# Designing an antibody Fv against a BRD2 bromodomain

The target was a bromodomain of human bromodomain-containing protein 2 (BRD2), a protein that recognizes acetylated lysines on histones. The site was a largely helical surface combining exposed aromatic and aliphatic side chains with charged ones.

Target sequence: GKLSEQLKHCNGILKELLSKKHAAYAWPFYKPVDASALGLHDYHDIIKHPMDLSTVKRKMENRDYRDAQEFAADVRLMFSNCYKYNPPDHDVVAMARKLQDVFEFRYAKM

Starting antibody Fv: VH: QITLKESGPTLVKPTQTLTLTCTFSGFSLSTNLMVVSWIRQPPGKALEWLASINTYDDKSYNPSLKSRLTVTKDTSKNQVVLTMTNMDPVDTATYYCARVRLLALAYWGQGTLVTVSS VL: DIQMTQSPSSLSTSVGDRVTITCRASQDISNMLAWYQQKPGKAPKLLIYDASKLQSGVASRFSGSGSGTDFTFTISSLQPEDVATYFCQQMLDLIITFGQGTKLEIK

Predicted structure:
Amino acid sequence: GKLSEQLKHCNGILKELLSKKHAAYAWPFYKPVDASALGLHDYHDIIKHPMDLSTVKRKMENRDYRDAQEFAADVRLMFSNCYKYNPPDHDVVAMARKLQDVFEFRYAKM
Amino acid sequence: QITLKESGPTLVKPTQTLTLTCTFSGFSLSTNLMVVSWIRQPPGKALEWLASINTYDDKSYNPSLKSRLTVTKDTSKNQVVLTMTNMDPVDTATYYCARVRLLALAYWGQGTLVTVSS
Amino acid sequence: DIQMTQSPSSLSTSVGDRVTITCRASQDISNMLAWYQQKPGKAPKLLIYDASKLQSGVASRFSGSGSGTDFTFTISSLQPEDVATYFCQQMLDLIITFGQGTKLEIK
């Protein structure tokens, strides 16, 4: 039905965000932030709801998303976490903005 | 004051394996998101990218050389290591390591000339 | 893979002149293009990233423009210390390719 078609488009967007086309700026978002390995000892004090593209992919594969809005909320949560935790001039923020531009453009054209 | 320094042999014989090490100072490979790339330049010729490795050990290689290249990192030593097999005189070049920042190769080592000769 | 075609291959001009170097990508690389300066015996120095953004500490006479496939690097007023080889670089798809370079000399 219409919801199934919307989720197919969302999966297409997800595949693009994970593709090599965007890899130069997308790679920090491929996996959950490992705060202890990266020395980010305050990360989970500041970020209460971690999110990343591998988690979004798993949820899509498990059919955890009921509609496109639920999918978009997780993708936007991932970017918002990056903007919340990091100083605005940090390289990873610039990378997040580049990837979010791709996401928002594709999502708007659905 | 982040610096990168290439080290390894300056002379290798044909068919030997080259191992080069890039050592970071003023920056920890284990606690920072980063990409390190290896680039070479034959005398008087254009730059040629060889390999890159990121914090998560994702690796990328020049497709024309992929069968000969391995890139690894040793976070305990703050080093990135390039191995290139079956060296030939055409591989004579200055080899650089560089760190990506803002989606460009912003920090370069001084380079090390490797001569491949009998 | 993405080929970077740079022109001219060499250029000889006078102090104070405007210098223009072009780079064409074989496919759309958005703004993911960088420009470098390399002097003999030295490592490359990054001048421009994201096609048009000036790296910290780089003189304002250097600029870049373009997106997609066609990119331009400009020195607004050539100085003696700008004698070098200049080249472009793209990083789409995690595969890095460089232009072949433009050797810039002063008459």

Antibody residues are marked HC (heavy chain) or LC (light chain), and unmarked residues belong to the target. Numbering is sequential along each chain. All structures were predicted, and every verdict on binding was computed from their interfaces rather than measured.

In the starting model, CDR-H1 and CDR-H2 gathered around W27, with CDR-H1 also reaching L38. CDR-H3 met A24, Y25, D91 and K98, while the light chain touched A23, A24, Y25 and K98. Each step was made on the best design so far, called the parent sequence, and compared with it.

## 1. HC Y56F

HC Y56F removed the hydroxyl from a CDR-H2 tyrosine that lay against W27. Predicted binding was unchanged, and the parent sequence was kept. Phenylalanine still met W27, which suggested that the ring was enough for this contact.

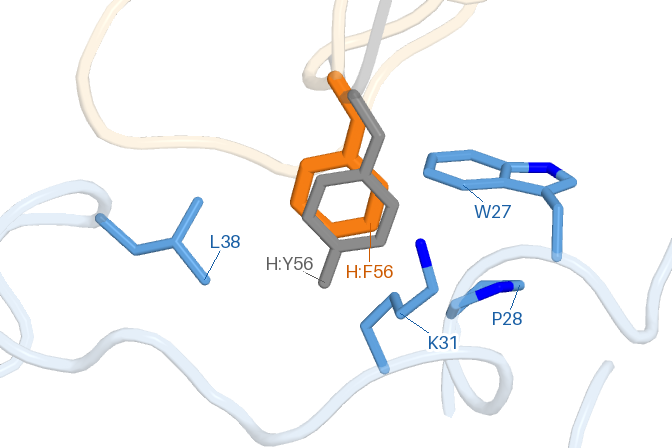
HC Y56F is shown near W27, P28 and L38, with the old side chain gray, the new one orange and target residues blue. Each close-up shows one of several predicted models, with close polar atoms joined by dashes; the description keeps to bonds found in a majority of the models.

## 2. HC S30L + HC M34I + LC N31E

HC S30 had grazed A37 and L38, HC M34 had grazed W27, and LC N31 had hydrogen-bonded to K98. The variant ranked slightly worse and was dropped. HC L30 reached H90, but LC E31 found no lasting partner, despite a charge complementary to K98. HC T55 also left W27, and HC L102 left D91, so the losses may have outweighed the new packing.

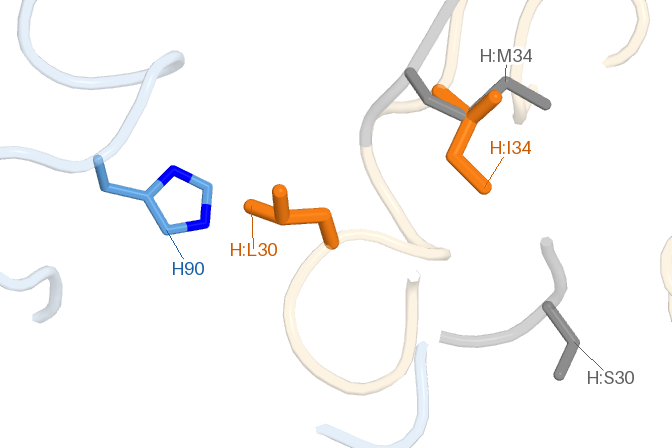
HC S30L + HC M34I are shown with H90, the old binder laid onto the new pose.

## 3. HC T31F

HC T31F put an aromatic ring where a CDR-H1 threonine had touched L38. The design ranked about the same and was not retained. The ring covered both L38 and G39, but extra contact with this target loop apparently added little.

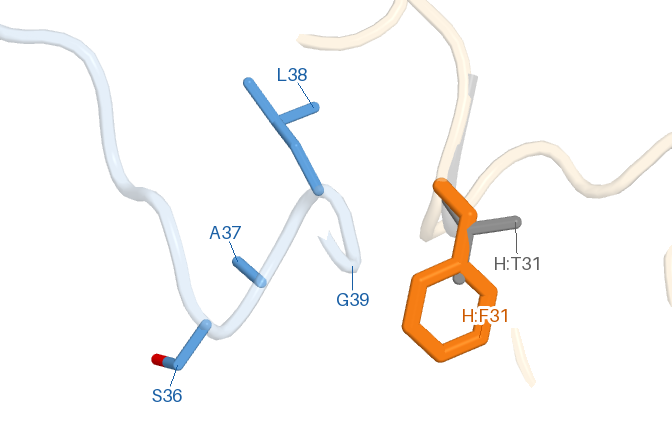
HC T31F is shown beside A37, L38 and G39.

## 4. HC T31D + HC N54I + LC D50Q

These mutations replaced HC T31 on L38, HC N54 on W27, and LC D50, which formed a salt bridge with K98. By the model, the variant was far less likely to bind, and it was discarded. Its placement on the target was too uncertain for contacts to be read. A charge beside leucine, a branched side chain against tryptophan and the removal of an ion pair were all possible causes.

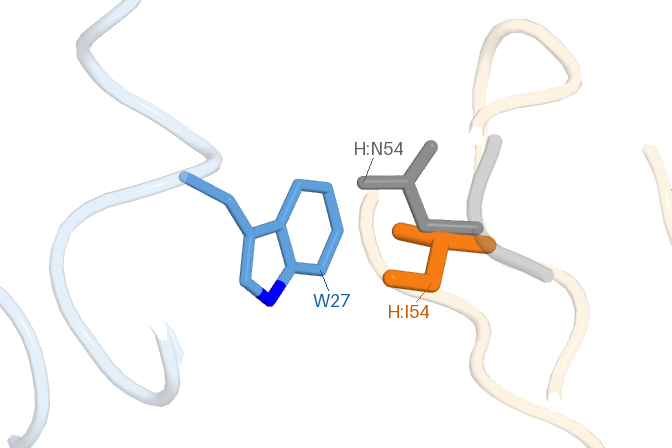
HC N54I is shown with W27.

## 5. LC L94R

In CDR-L3, LC L94 had rested on A23 and A24 before becoming arginine. Predicted binding was slightly reduced, so leucine stayed. Arginine reached the same alanines, but their methyl groups offered nothing to its charge, a plausible reason for the small penalty.

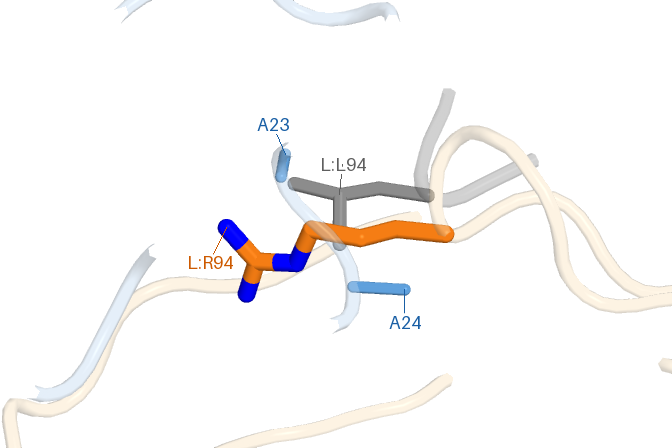
LC L94R is shown against A23 and A24.

## 6. LC N31W

LC N31W exchanged a CDR-L1 hydrogen-bond partner of K98 for a bulky indole. The ranking hardly moved, and the parent sequence stood. Tryptophan made no persistent target contact, so the original hydrogen bond seemed dispensable.

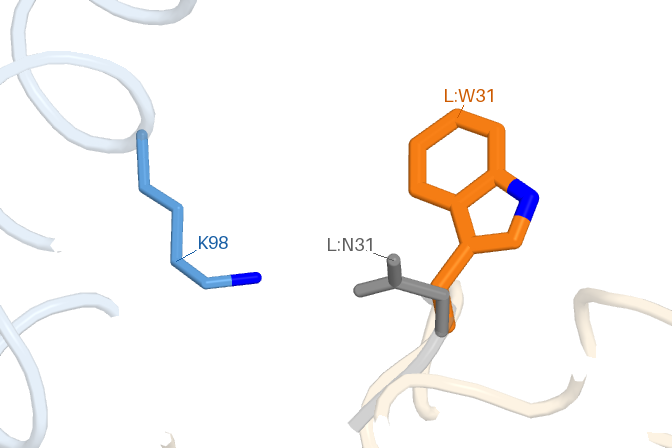
LC N31W is shown near K98.

## 7. LC D93N + LC L94M

LC D93 had only brushed K20 and K21, while its neighbor LC L94 covered A23 and A24. Mutating both left predicted binding unchanged, and the pair was set aside. LC N93 packed against K20 and hydrogen-bonded to the K21 backbone. Methionine kept the alanine contacts, consistent with that patch accepting another nonpolar side chain.

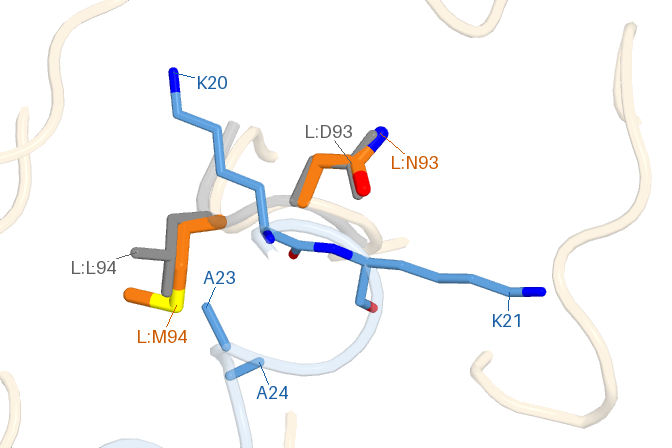
LC D93N + LC L94M are shown with K20, K21, A23 and A24.

## 8. HC T31Q + HC M34I

Both mutations lay in CDR-H1, where HC T31 touched L38 and HC M34 scarcely reached W27. The variant ranked level with the parent sequence, which was kept. Glutamine spanned L38 and G39, as phenylalanine had, and isoleucine remained marginal to W27. HC position 31 thus appeared to tolerate quite different uncharged side chains.

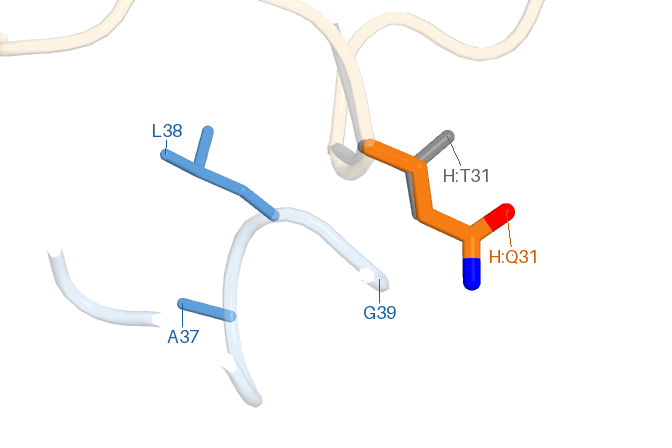
HC T31Q is shown beside A37, L38 and G39.

## 9. LC L92E + LC L94I

LC L92 had made glancing contact with K21, and LC L94 had covered A23 and A24. The double mutant was neither a better nor a poorer predicted binder and was not adopted. Glutamate hydrogen-bonded to Y25, while isoleucine held A23 but lost A24. These effects may have cancelled, or each may have been small.

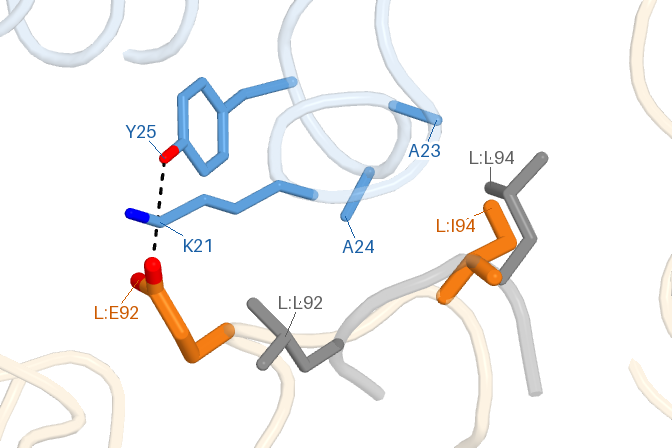
LC L92E + LC L94I are shown with K21, A23, A24 and Y25.

## 10. HC T55I + LC D93N

HC T55 had sat against W27, and LC D93 at the fringe of K20 and K21. Predicted binding stayed about the same, leaving the parent sequence in place. Isoleucine touched both W27 and L38, and LC N93 again bonded to the K21 backbone. HC T31 lost L38, however, so the packing there may simply have been redistributed.

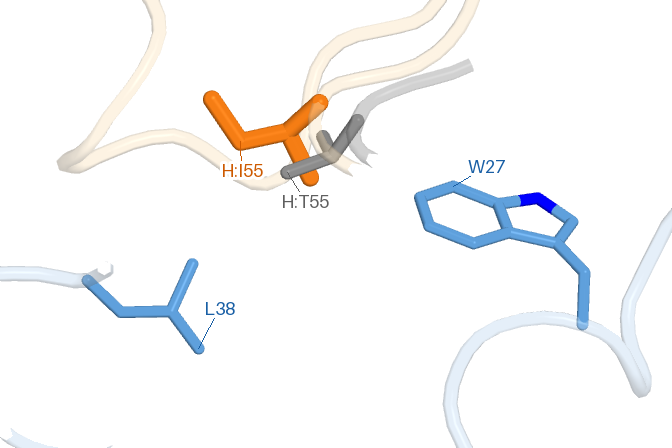
HC T55I is shown with W27 and L38.

## 11. LC D50Y

LC D50Y replaced the CDR-L2 aspartate that paired with K98. The model found the variant about as likely to bind, and aspartate was retained. Tyrosine gave up the salt bridge and leaned on A94. Either the ion pair contributed little or the new packing made up for it.

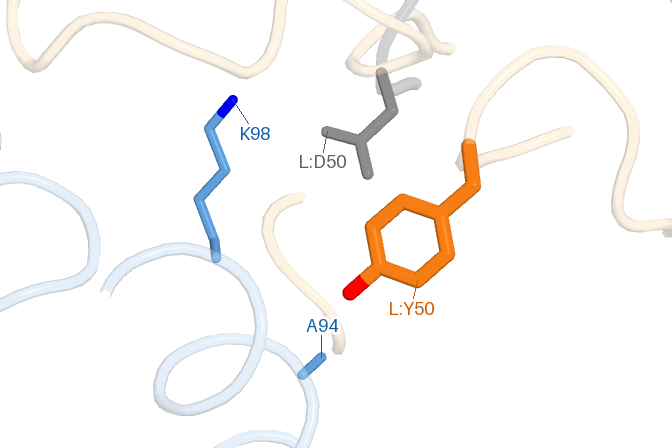
LC D50Y is shown with A94 and K98.

## 12. HC M34V + HC L102N

HC M34 had skimmed W27, and HC L102 in CDR-H3 had pressed against D91. Predicted binding was improved, and this design became the parent sequence. HC N102 made a backbone hydrogen bond to D91, while HC R101 traded its salt bridge with D91 for a hydrogen bond to the D89 backbone. HC V34 stayed peripheral. A better seating of CDR-H3 was a plausible explanation, although neither mutation was tested alone.

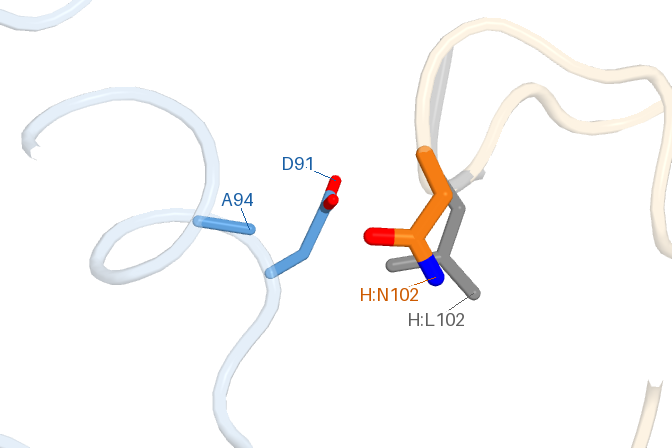
HC L102N is shown beside D91 and A94.

## 13. LC D93N

LC D93N, now alone, neutralized the aspartate that lightly touched K20 and K21. The design ranked slightly better, and the mutation was carried forward. Asparagine touched those lysines just as lightly, without the hydrogen bond seen in steps 7 and 10, so the contacts did not explain the gain.

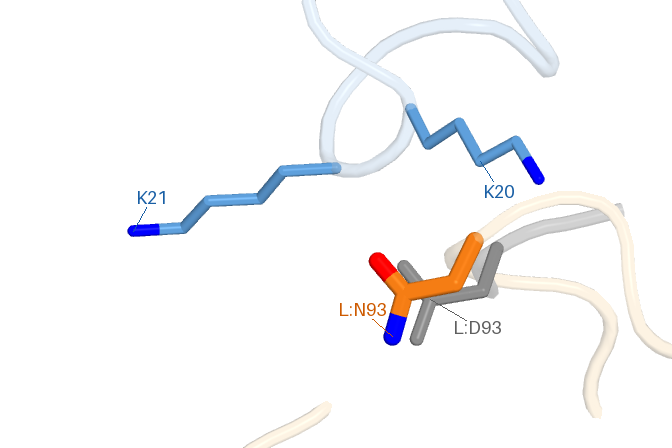
LC D93N is shown near K20 and K21.

## 14. HC Y56F + HC V100T + HC R101K

HC Y56 had lain on W27 and HC R101 on D91, whereas HC V100 had no regular target partner. The triple mutant was predicted to bind more tightly and became the parent sequence. HC K101 formed a salt bridge with D91, HC T100 just reached that aspartate, and HC F56 stayed on W27. Nearby, HC L103 gained M95 and lost A24. Since HC Y56F had been neutral in step 1, the CDR-H3 mutations were the likelier contributors, though the background had changed.

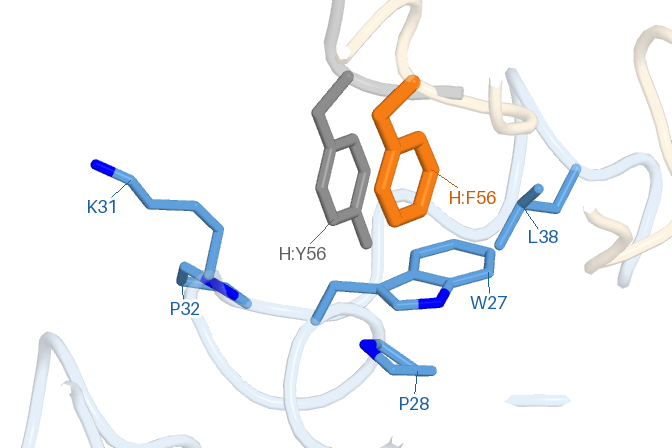
HC Y56F is shown with W27, P28, P32 and L38.

## 15. HC L103W + LC N93V

HC L103 had nestled among Y25, M95 and K98, and LC N93 by now only grazed A24. The result was a poorer predicted binder, which was dropped. Tryptophan added contacts with A24 and A94, while valine had no stable partner. Meanwhile HC K101 lost its salt bridge, HC T55 lost W27 and HC T31 lost L38. The large indole may have displaced the heavy chain, although a cost from LC N93V could not be excluded.

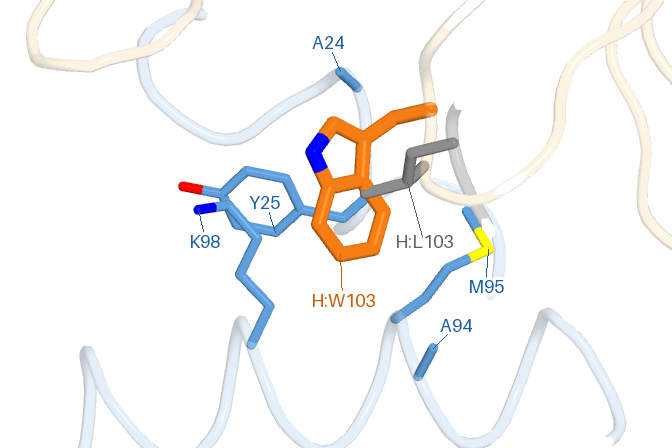
HC L103W is shown among A24, Y25, A94, M95 and K98.

## 16. HC V34M + HC N102L + LC M32L

This step reversed step 12 and also replaced LC M32, which lay against Y25 and K98. HC V34 had been marginal to W27, and HC N102 had made the backbone hydrogen bond to D91. Predicted binding was unchanged, so the parent sequence remained. LC L32 kept Y25 but not K98. HC L102 preserved the backbone bond, suggesting that in this background the loop held its position without asparagine.

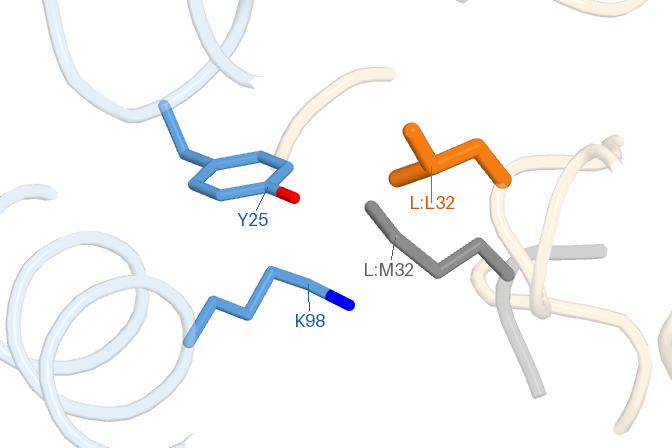
LC M32L is shown with Y25 and K98.

## 17. HC F56Y + HC K101R + LC M32L

Before these mutations, HC F56 touched W27, HC K101 packed and paired with D91, and LC M32 met Y25 and K98. The variant was predicted to bind more weakly and was not kept. Tyrosine and leucine retained their predecessors' partners. Arginine kept the salt bridge and bonded to the D89 backbone, but no longer packed against D91. Because the other exchanges had appeared in neutral steps, lysine may have fitted D91 better, though no variant isolated it.

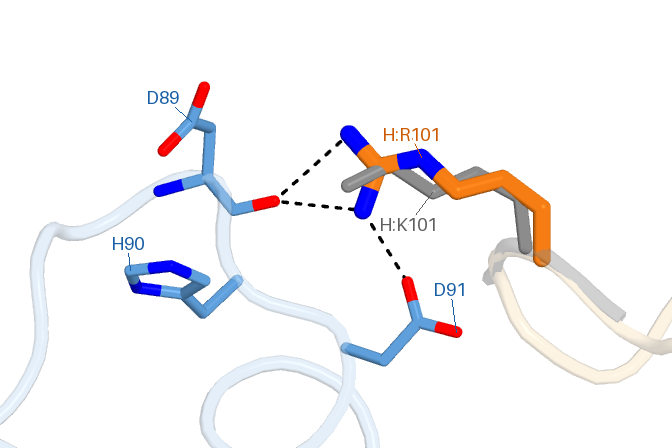
HC K101R is shown beside D89, H90 and D91.

## 18. HC L103I

HC L103I moved the branch point of the side chain lying among Y25, M95 and K98. The design ranked about the same, and leucine stayed. Isoleucine reached the same residues, suggesting that moderate size and nonpolar character mattered more here than exact shape.

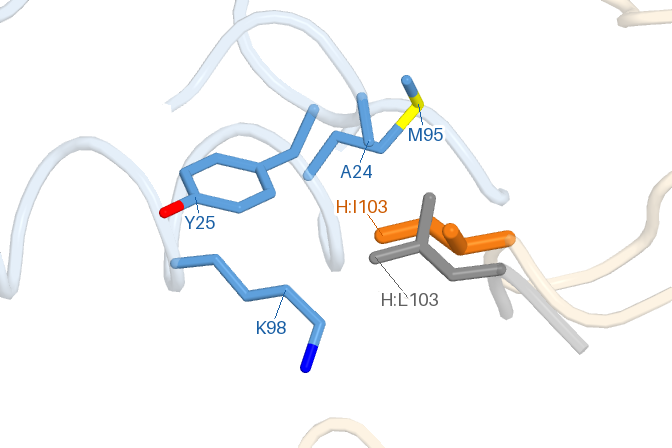
HC L103I is shown among A24, Y25, M95 and K98.

## 19. HC V35F + HC N54L

HC V35 in CDR-H1 and HC N54 in CDR-H2 had both bordered W27. Predicted binding was greatly reduced, and the variant was discarded. Both new side chains still touched W27, so the contacts alone did not explain the drop. Phenylalanine may have crowded the tryptophan, or the polar asparagine may have supported the shape of its loop. The other large loss, in step 4, had also placed an aliphatic residue at HC position 54.

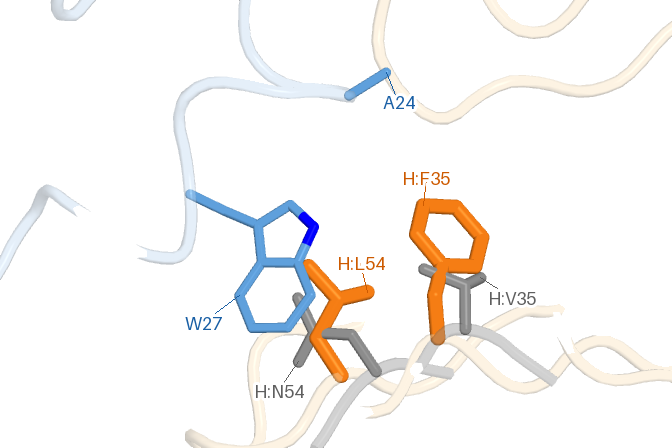
HC V35F + HC N54L are shown with A24 and W27.

## The final design and what the predictions favored

The best design came from step 14 and ranked far better than the start, with a confidently predicted interface. It carried HC M34V + HC Y56F + HC V100T + HC R101K + HC L102N + LC D93N.

Final sequence: VH: QITLKESGPTLVKPTQTLTLTCTFSGFSLSTNLVVVSWIRQPPGKALEWLASINTFDDKSYNPSLKSRLTVTKDTSKNQVVLTMTNMDPVDTATYYCARTKNLALAYWGQGTLVTVSS VL: DIQMTQSPSSLSTSVGDRVTITCRASQDISNMLAWYQQKPGKAPKLLIYDASKLQSGVASRFSGSGSGTDFTFTISSLQPEDVATYFCQQMLNLIITFGQGTKLEIK

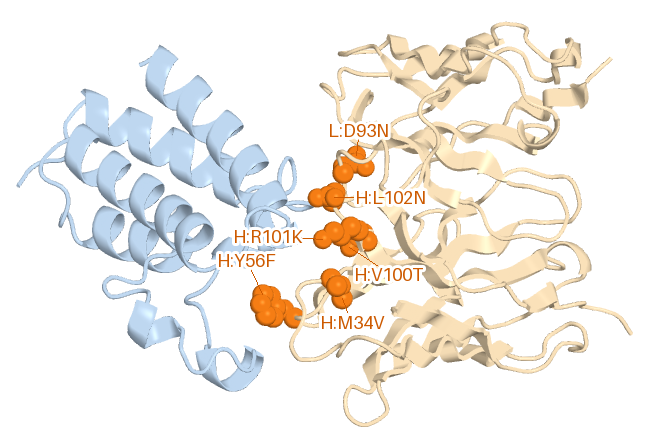
The final complex is shown with the target pale blue, the binder pale orange and side chains differing from the start as orange spheres.

The predictions favored a binder that surrounded W27 with HC L33, HC V35, HC N54, HC T55 and an aromatic ring at HC position 56. At D91, they favored a positive side chain at HC position 101, probably lysine, beside a backbone hydrogen bond from HC position 102, which either asparagine or leucine could supply. The patch formed by Y25, M95 and K98 suited leucine or isoleucine at HC position 103.

On the light chain, A23 and A24 suited a nonpolar residue at LC position 94, and asparagine held a slight edge at LC position 93. LC M32 covered Y25 and K98, and LC D50 paired with K98, although that salt bridge was replaceable.

The changes to avoid, by the model, were chiefly the combinations that made HC position 54 aliphatic, one of which also enlarged HC position 35. Tryptophan at HC position 103 was also suspect, though never tested alone, and arginine at LC position 94 carried a small cost. Extra contacts around L38 and G39 brought no predicted benefit, so a close fit around W27 and D91 appeared to matter more than a wider footprint.